Designing an antibody against a Mesorhizobium DUF2188 protein

How can an antibody grip a surface that mixes oily side chains with charges, hydroxyls and exposed backbone? Burying nonpolar surface is generally favorable, but polar groups that lose their water need new partners. The DUF2188 domain-containing protein from Mesorhizobium poses this problem across a site built from helix, strands and loops.

The target sequence is: MGHVRYFISKTGDQWLVRFDGKDYPYSAYTEAVRAAVKAASSVSATGYGAEVLVQGVDGKWRTEWPID

The starting antibody Fv is: VH: EVQLVQSGAEVKKPGASVKVSCKASGYTSTVNFMHWVRQAPGQGLEWIGGIYLDDGSTKYRRKFQGRVTMTADTSTSTVYMELSSLRSEDTAVYYCTRLGPIDLLLLPTYWGQGTLVTVSS VL: DVQVTQSPSSLSASVGDRVTITCRSSQSLTDSYGNNLLSWYLHKPGKAPQLLIYGASNRASGVPDRFSGSGSGTDFTLTISSLQPEDFATYYCLQYRYGTYTFGQGTKVEIK

Folding the sequences together gives this model.
């Protein structure tokens, strides 16, 4: 089954959601996460795999959604 | 700009198979879902199925399960849909569509020009 | 299997008319995250389908303001506030919640 990933990282004062090679900027972390989770859940509803990953200050990517 | 170019019209007899190609060009996406939709004369749009190019995984409408096979050639950015055991009711225009991003969402956005497949004796 | 039914199946209208088309689903298209997994497409003979509305109410890029969508749950509406000559076409809703994609049967909007 196809699997779609939304990547969240910080660049300067903005939080970026990267999807399909394109960056979507948000001013707040919580807004970026809300947007990405809402979008990933809509992909999941179509029967495809989906997840949201957030880059920590250490540069490592961690799954933010789905939660266990 | 993404363009989807489909193979040309086909005329087939009942019982035969048809293979329609759809070549993507232009700006390349990192999320590559290609779906197929058809429209028979006088009828509405009908989803057939789709393929995720990255891993070759497929999803078919139950009605077509067992008669449809979708494959991809990632080196040429081309997707194929093969429909077997053709019947007259399979006469339709077949569209490929790429699920492109609309904001953060994946929906049928980019469409090929359509391929007329005629099944007649 | 999700059933999706449009109403009316066809209508005749004049330029400038307000047109309303409904789409009814046998199962809710609203998820727990607030997504409405319903879109609207326009289709003219010889042309590829064109996305108009996604998420029940969001206009796709380049779609004129006269197109609007509303609804949630099982009932959804597409409204064209002032019909233009280029709007004579067949309109389809598309549900995409239950692991499949289902188009409504279509609504043909014809010149009166």
């Amino acid at each position: 089954m196809g699997h779609v990933r939304y990547f969240i990282s910080k660049t300067g004062d903005q939080w970026l959601v990267r999807f399909d090679g394109k960056d979507y900027p948000y001013s707040a972390y919580t807004e970026a996460v809300r947007a990405a989770v809402k979008a990933a859940s809509s992909v999941s509803a179509t029967g495809y795999g989906a997840e949201v990953l957030v880059q920590g200050v250490d540069g490592k990517w961690r799954t933010e959604w789905p939660i266990d | 700009e993404v363009q989807l170019v489909q193979s040309g019209a086909e005329v087939k007899k009942p019982g035969a198979s048809v293979k329609v190609s759809c070549k993507a060009s232009g700006y390349t996406s990192t999320v590559n879902f290609m779906h197929w939709v058809r429209q028979a004369p006088g009828q509405g749009l009908e989803w057939i199925g789709g393929i995720y190019l990255d891993d070759g995984s497929t999803k078919y409408r139950r009605k077509f399960q067992g008669r449809v096979t979708m494959t991809a050639d990632t080196s040429t950015s081309t997707v194929y849909m093969e429909l077997s055991s053709l019947r007259s009711e399979d006469t339709a225009v077949y569209y490929c569509t790429r699920l492109g991003p609309i904001d953060l969402l994946l929906l049928p956005t980019y469409w090929g020009q359509g391929t007329l497949v005629t099944v007649s004796s | 299997d999700v059933q999706v039914t449009q109403s009316p199946s066809s209508l005749s209208a004049s330029v400038g008319d307000r047109v309303t088309i409904t789409c009814r689903s046998s199962q809710s298209l609203t998820d727990s995250y607030g997504n409405n997994l319903l879109s609207w497409y326009l289709h003219k003979p010889g042309k590829a389908p064109q996305l108009l509305i996604y998420g029940a109410s969001n206009r796709a890029s380049g779609v004129p303001d006269r197109f609007s969508g509303s609804g949630s749950g099982t009932d959804f509406t597409l409204t064209i506030s002032s019909l233009q000559p280029e709007d004579f076409a067949t309109y389809y809703c598309l549900q995409y919640r239950y692991g499949t994609y289902t188009f409504g049967q279509g609504t043909k909007v014809e010149i009166k």

All structures and binding effects here come from computer modelling, not measurement. The prefixes H: and L: mark the antibody's heavy and light chains, and unprefixed residues belong to the target. Numbering is sequential along each chain. Each trial edits the best design so far, called the parent sequence, and is compared with it.

Problem 1. What happens when H:V31I lengthens a side chain in CDR-H1 and H:D103G removes one in CDR-H3?

Solution. The pair is predicted to be beneficial and is carried forward. Valine contacts only D20, whereas isoleucine also reaches the nonpolar V4 and F19, keeping the backbone hydrogen bond to D20. Glycine preserves the bond to Y24, which needs only backbone atoms. Either edit could supply the gain.

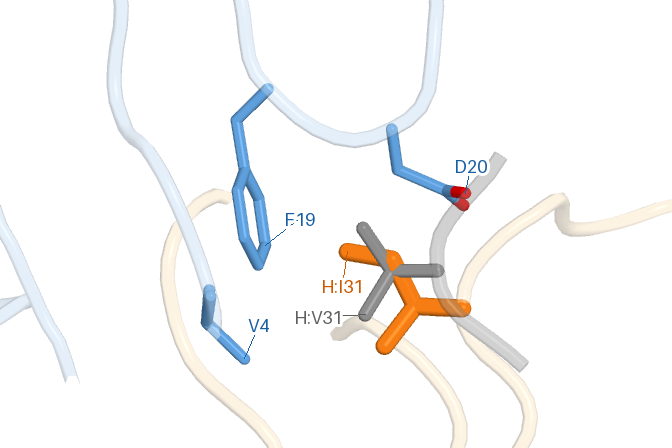
H:V31I is shown with V4, F19 and D20, with the old side chain gray, the new one orange and target residues blue. The close-ups each come from a single predicted structure, whose polar contacts are dashed; only those that persist from model to model count as bonds in the text.

Problem 2. How does the design fare with H:S29K in CDR-H1 and H:P101A in CDR-H3?

Solution. The prediction is neutral, so the parent sequence stays. Lysine only grazes D20, to which serine hydrogen-bonds, and the backbone bonds from H:T30 and H:I31 to D20 disappear. Alanine retains proline's contact with D20 and adds F19, perhaps offsetting those losses.

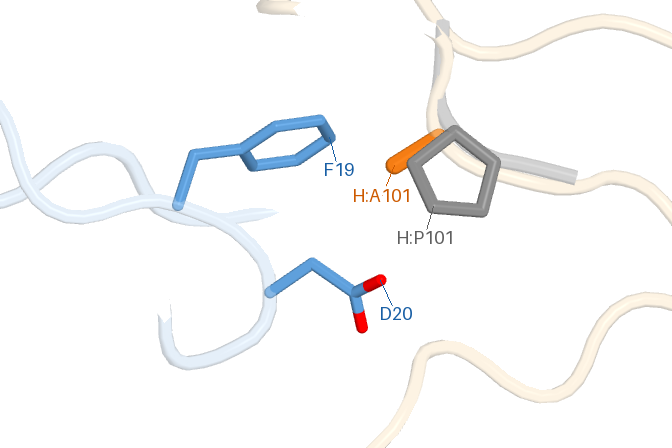
H:P101A is shown beside F19 and D20.

Problem 3. What follows from combining H:K59Y in CDR-H2 with L:N35Q and L:L37S in CDR-L1?

Solution. This design comes out far behind in the prediction and is dropped. Glutamine still rests against K38 but lacks asparagine's hydrogen bonds to S41 and the K38 backbone. Serine hardly reaches S42, where leucine sits snugly, while H:59 is peripheral with either side chain. A looser fit along the helix is a plausible cause, though no single edit can be blamed.

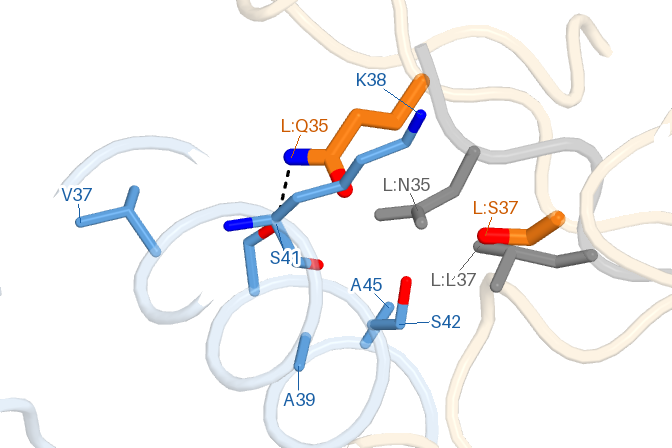
L:N35Q and L:L37S appear with V37, K38, A39, S41, S42 and A45.

Problem 4. What does H:G100S do on its own in CDR-H3?

Solution. It comes out ahead in the prediction and joins the parent sequence. Neither residue makes lasting contact with the target. Nearby, H:P101 gains F19 and H:L106 shifts from V4 to V43, while H:I31 loses its backbone bond to D20. Serine is less flexible than glycine, so it may help indirectly by shaping the loop.

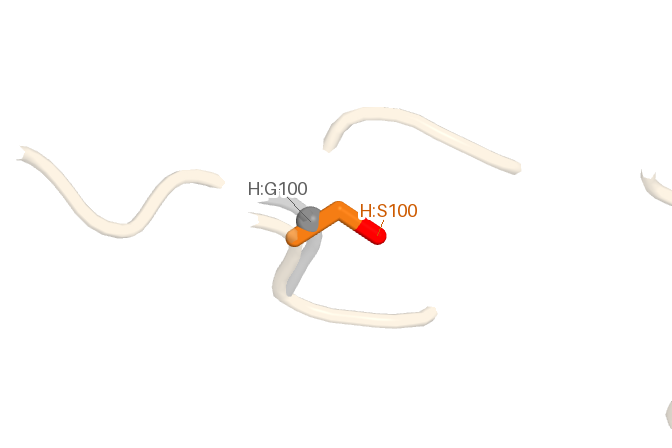
H:G100S is shown with no target residue close enough to draw.

Problem 5. How does a nonpolar side chain in CDR-H3, from H:G103L, affect the design?

Solution. The edit is predicted to be deleterious and is discarded. Both residues make the same backbone hydrogen bond to Y24, so the contacts do not explain the result.

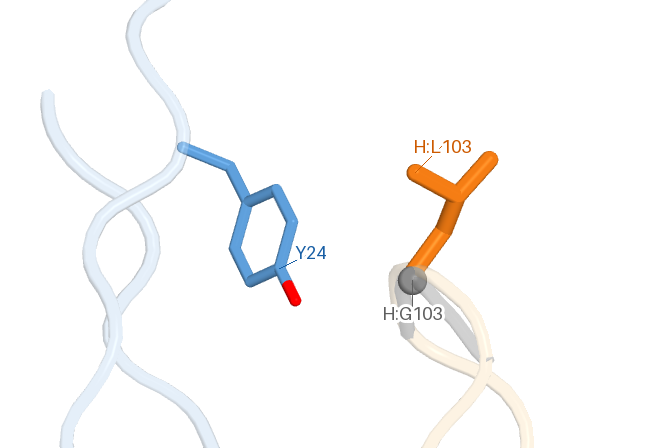
H:G103L is shown next to Y24.

Problem 6. What about H:G103D, which restores the starting aspartate?

Solution. The prediction puts it behind, and glycine stays. The bond to Y24 disappears, as does the contact of H:L106 with V43, although H:I31 regains its bond to D20. Since both leucine and aspartate fall short, the loop may now favor a backbone shape that glycine adopts most easily.

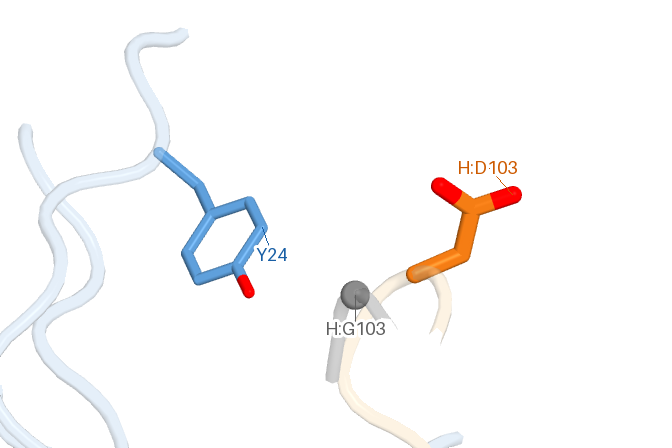
H:G103D is shown next to Y24.

Problem 7. What is the joint effect of H:L105W in CDR-H3, L:A60L in CDR-L2 and L:R97Q in CDR-L3?

Solution. Together they are predicted to be beneficial, and all are kept. Leucine at H:105 meets only A39, while the broad tryptophan ring spans K38, A39 and S42 on the helix. L:60 stays off the target, and L:97 remains at the fringe near A45. Tryptophan makes the most visible change, but this trial does not isolate it.

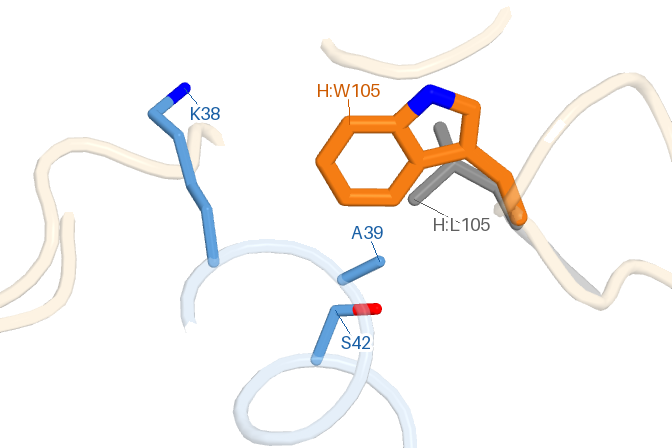
H:L105W appears with K38, A39 and S42.

Problem 8. Where do H:I31Q in CDR-H1 and H:P101M in CDR-H3 leave the design?

Solution. They are predicted to be strongly deleterious, and neither is kept. Polar glutamine merely brushes V4, F19 and D20, which isoleucine covers closely. Methionine keeps proline's contact with F19 but loses D20. Hydrogen bonds from H:T30 to D20 and from H:G103 to Y24 also vanish, suggesting that both loops are disturbed.

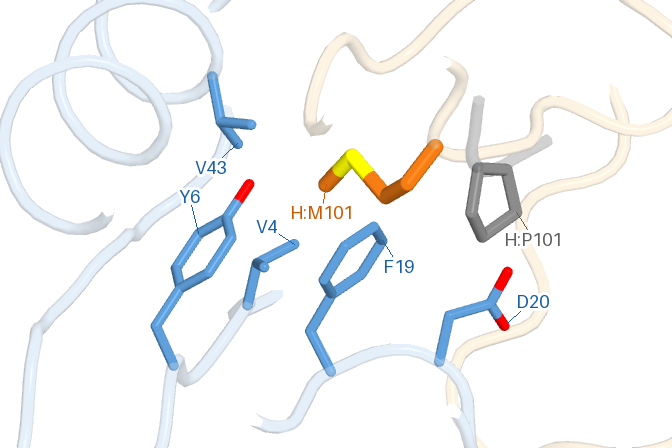
H:P101M appears with V4, Y6, F19, D20 and V43.

Problem 9. What results from pairing H:P108L in CDR-H3 with L:L37Q in CDR-L1?

Solution. The pair comes out ahead in the prediction and enters the parent sequence. Glutamine lies against S42 as leucine does, but its amide also hydrogen-bonds to that residue's side chain and backbone. L:D31 replaces L:N35 as the partner of S41. H:108 has no stable target contact before or after, yet H:L99 gains Y48 and H:L106 gains F19, so an indirect contribution is possible.

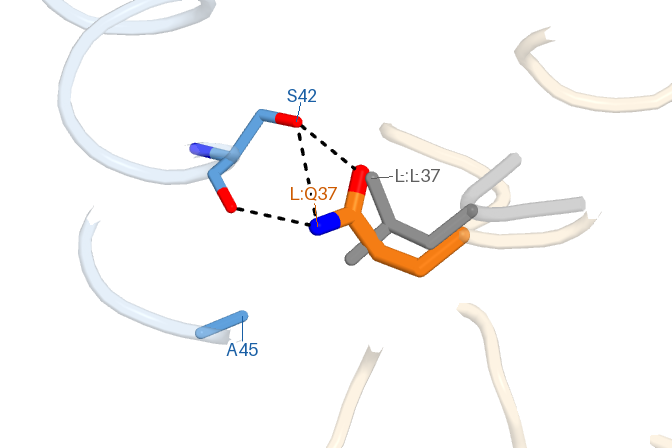
L:L37Q is shown with S42 and A45.

Problem 10. Does exchanging one aromatic residue for another, with H:W105Y, matter?

Solution. The exchange is predicted to be neutral, and tryptophan remains. Tyrosine keeps A39 and S42 but gives up K38. Possibly in compensation, L:N35 gains a hydrogen bond to K38 and H:L104 settles against A39.

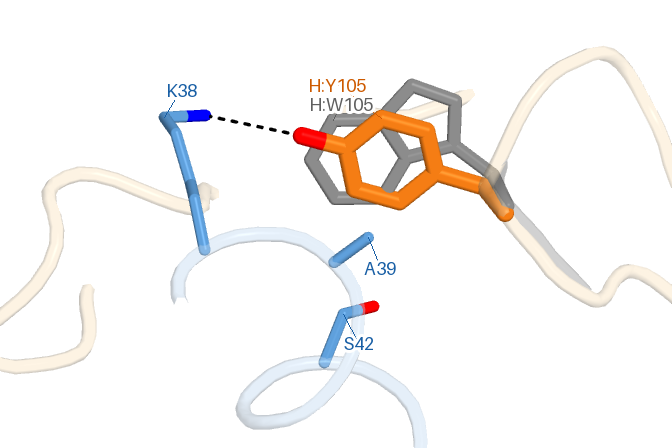
H:W105Y appears with K38, A39 and S42.

Problem 11. What happens when H:Y52G removes a ring from CDR-H2?

Solution. The design comes out about level in the prediction, and the edit is not adopted. Tyrosine's contact with G2 goes, along with the bonds from H:D55 to M1 and H:K59 to T46, while H:K59 picks up M1. Contacts around the target's N-terminus appear able to rearrange at little cost.

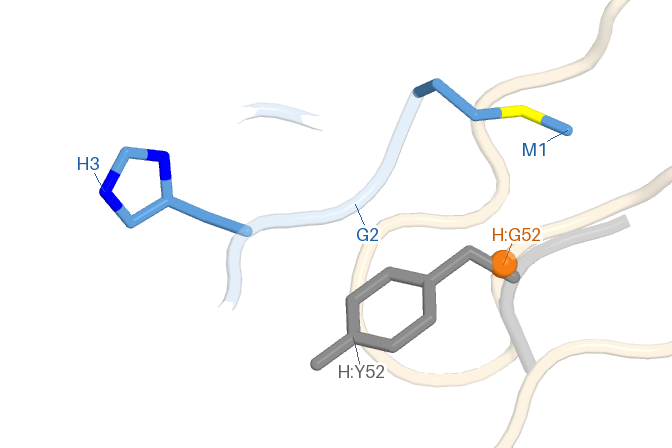
H:Y52G is shown with M1, G2 and H3, the target's first residues.

Problem 12. How do H:I31S in CDR-H1 and H:W105I in CDR-H3 perform together?

Solution. They fall behind in the prediction and are set aside. Serine loses V4 and F19 and only skims D20. Isoleucine at H:105 holds A39 without tryptophan's reach to K38 and S42. Both edits probably bury less surface, and their shares cannot be separated.

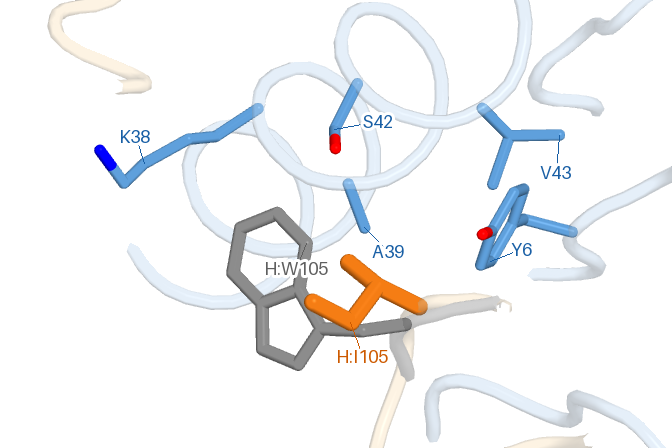
H:W105I appears with Y6, K38, A39, S42 and V43.

Problem 13. What does L:Y98L change in CDR-L3?

Solution. Its predicted effect is neutral, leaving the parent sequence as it is. A glancing contact with A45 becomes a hydrogen bond between backbones. An added bond need not help, perhaps because those groups would otherwise bond to water.

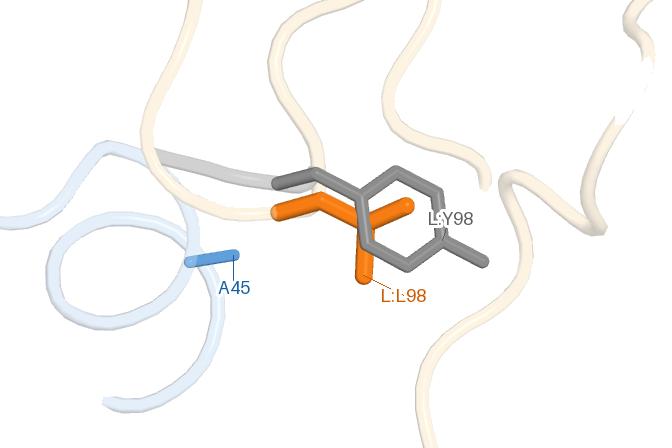
L:Y98L is shown beside A45.

Problem 14. What comes of H:W105T in CDR-H3 with L:G99I in CDR-L3?

Solution. The combination is predicted to be deleterious and is dropped. Threonine makes only faint contact with F19 and S42, giving up tryptophan's coverage of the helix. Isoleucine keeps glycine's backbone bond to A45 and adds contact with G47. Losing the ring is a likely cost, though replacing glycine may also matter.

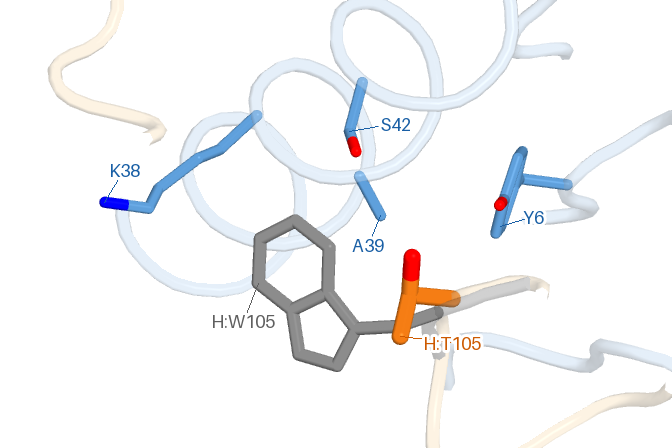
H:W105T appears with Y6, K38, A39 and S42.

Problem 15. How does the design respond to a larger side chain from H:L104W in CDR-H3?

Solution. It lands far behind in the prediction, so leucine stays. Leucine fits among Y6, V17, Y24 and A35, between strands and helix. Tryptophan keeps the backbone bond to Y6 and adds F19, Y26 and A39, but it loses V17, and H:G103 no longer bonds to Y24. The ring may be too bulky to let the loop seat properly.

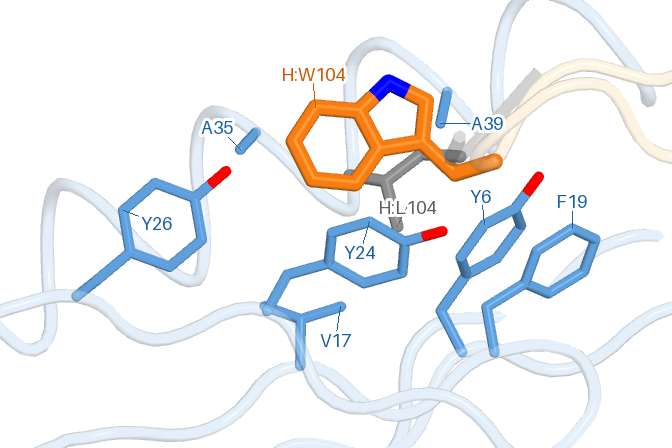
H:L104W appears with Y6, V17, F19, Y24, Y26, A35 and A39.

Problem 16. How does it respond to a smaller side chain from L:Y33V in CDR-L1?

Solution. This edit is predicted to be neutral and is not retained. Tyrosine lies against V37, S41 and W65, with hydrogen bonds to W65 and K38, whereas valine simply leans on K38. The contacts do not explain why so much can be lost without a penalty.

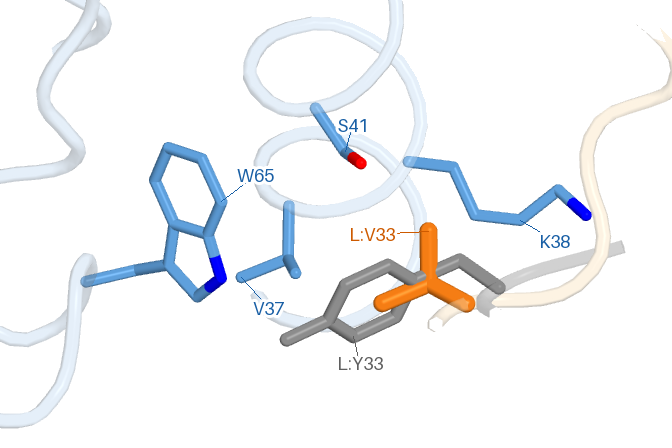
L:Y33V is shown with V37, K38, S41 and W65.

The best design overall is the one from trial 9, carrying H:V31I, H:G100S, H:D103G, H:L105W, H:P108L, L:L37Q, L:A60L and L:R97Q. It comes out far ahead of the start in the prediction, with a confidently modelled interface.

Its sequence is: VH: EVQLVQSGAEVKKPGASVKVSCKASGYTSTINFMHWVRQAPGQGLEWIGGIYLDDGSTKYRRKFQGRVTMTADTSTSTVYMELSSLRSEDTAVYYCTRLSPIGLWLLLTYWGQGTLVTVSS VL: DVQVTQSPSSLSASVGDRVTITCRSSQSLTDSYGNNQLSWYLHKPGKAPQLLIYGASNRLSGVPDRFSGSGSGTDFTLTISSLQPEDFATYYCLQYQYGTYTFGQGTKVEIK

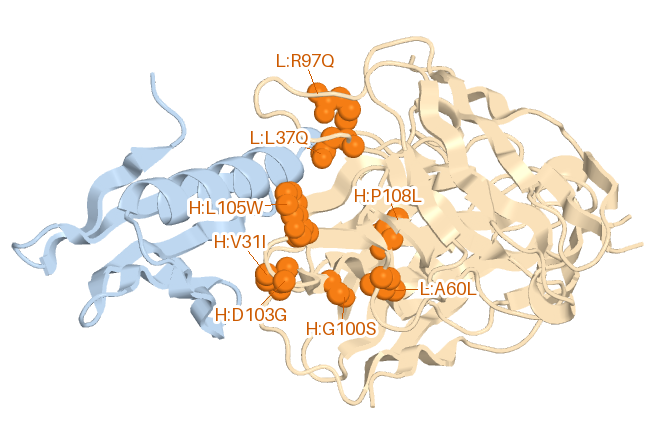
The final complex shows the target in pale blue, the binder in pale orange and side chains that differ from the start as orange spheres.

What, then, does this target want? The predictions favor a CDR-H3 with leucine at H:104 between strands and helix, glycine at H:103 bonding to Y24, and serine over glycine at H:100. An aromatic residue, tryptophan or tyrosine, suits H:105 over A39 and S42.

On the less direct evidence of combined edits, they also favor nonpolar isoleucine at H:31 against V4 and F19, and amides along the helix, with asparagine at L:35 by K38 and glutamine at L:37 bonding to S42. The tyrosines at H:52, L:33 and L:98 each appear replaceable.

The predictions argue against tryptophan's bulk at H:104 and against leucine or aspartate at H:103. More tentatively, they discourage polar residues at H:31 and small, branched ones at H:105. Throughout, a side chain's fit to its surroundings seems to matter more than how much it touches.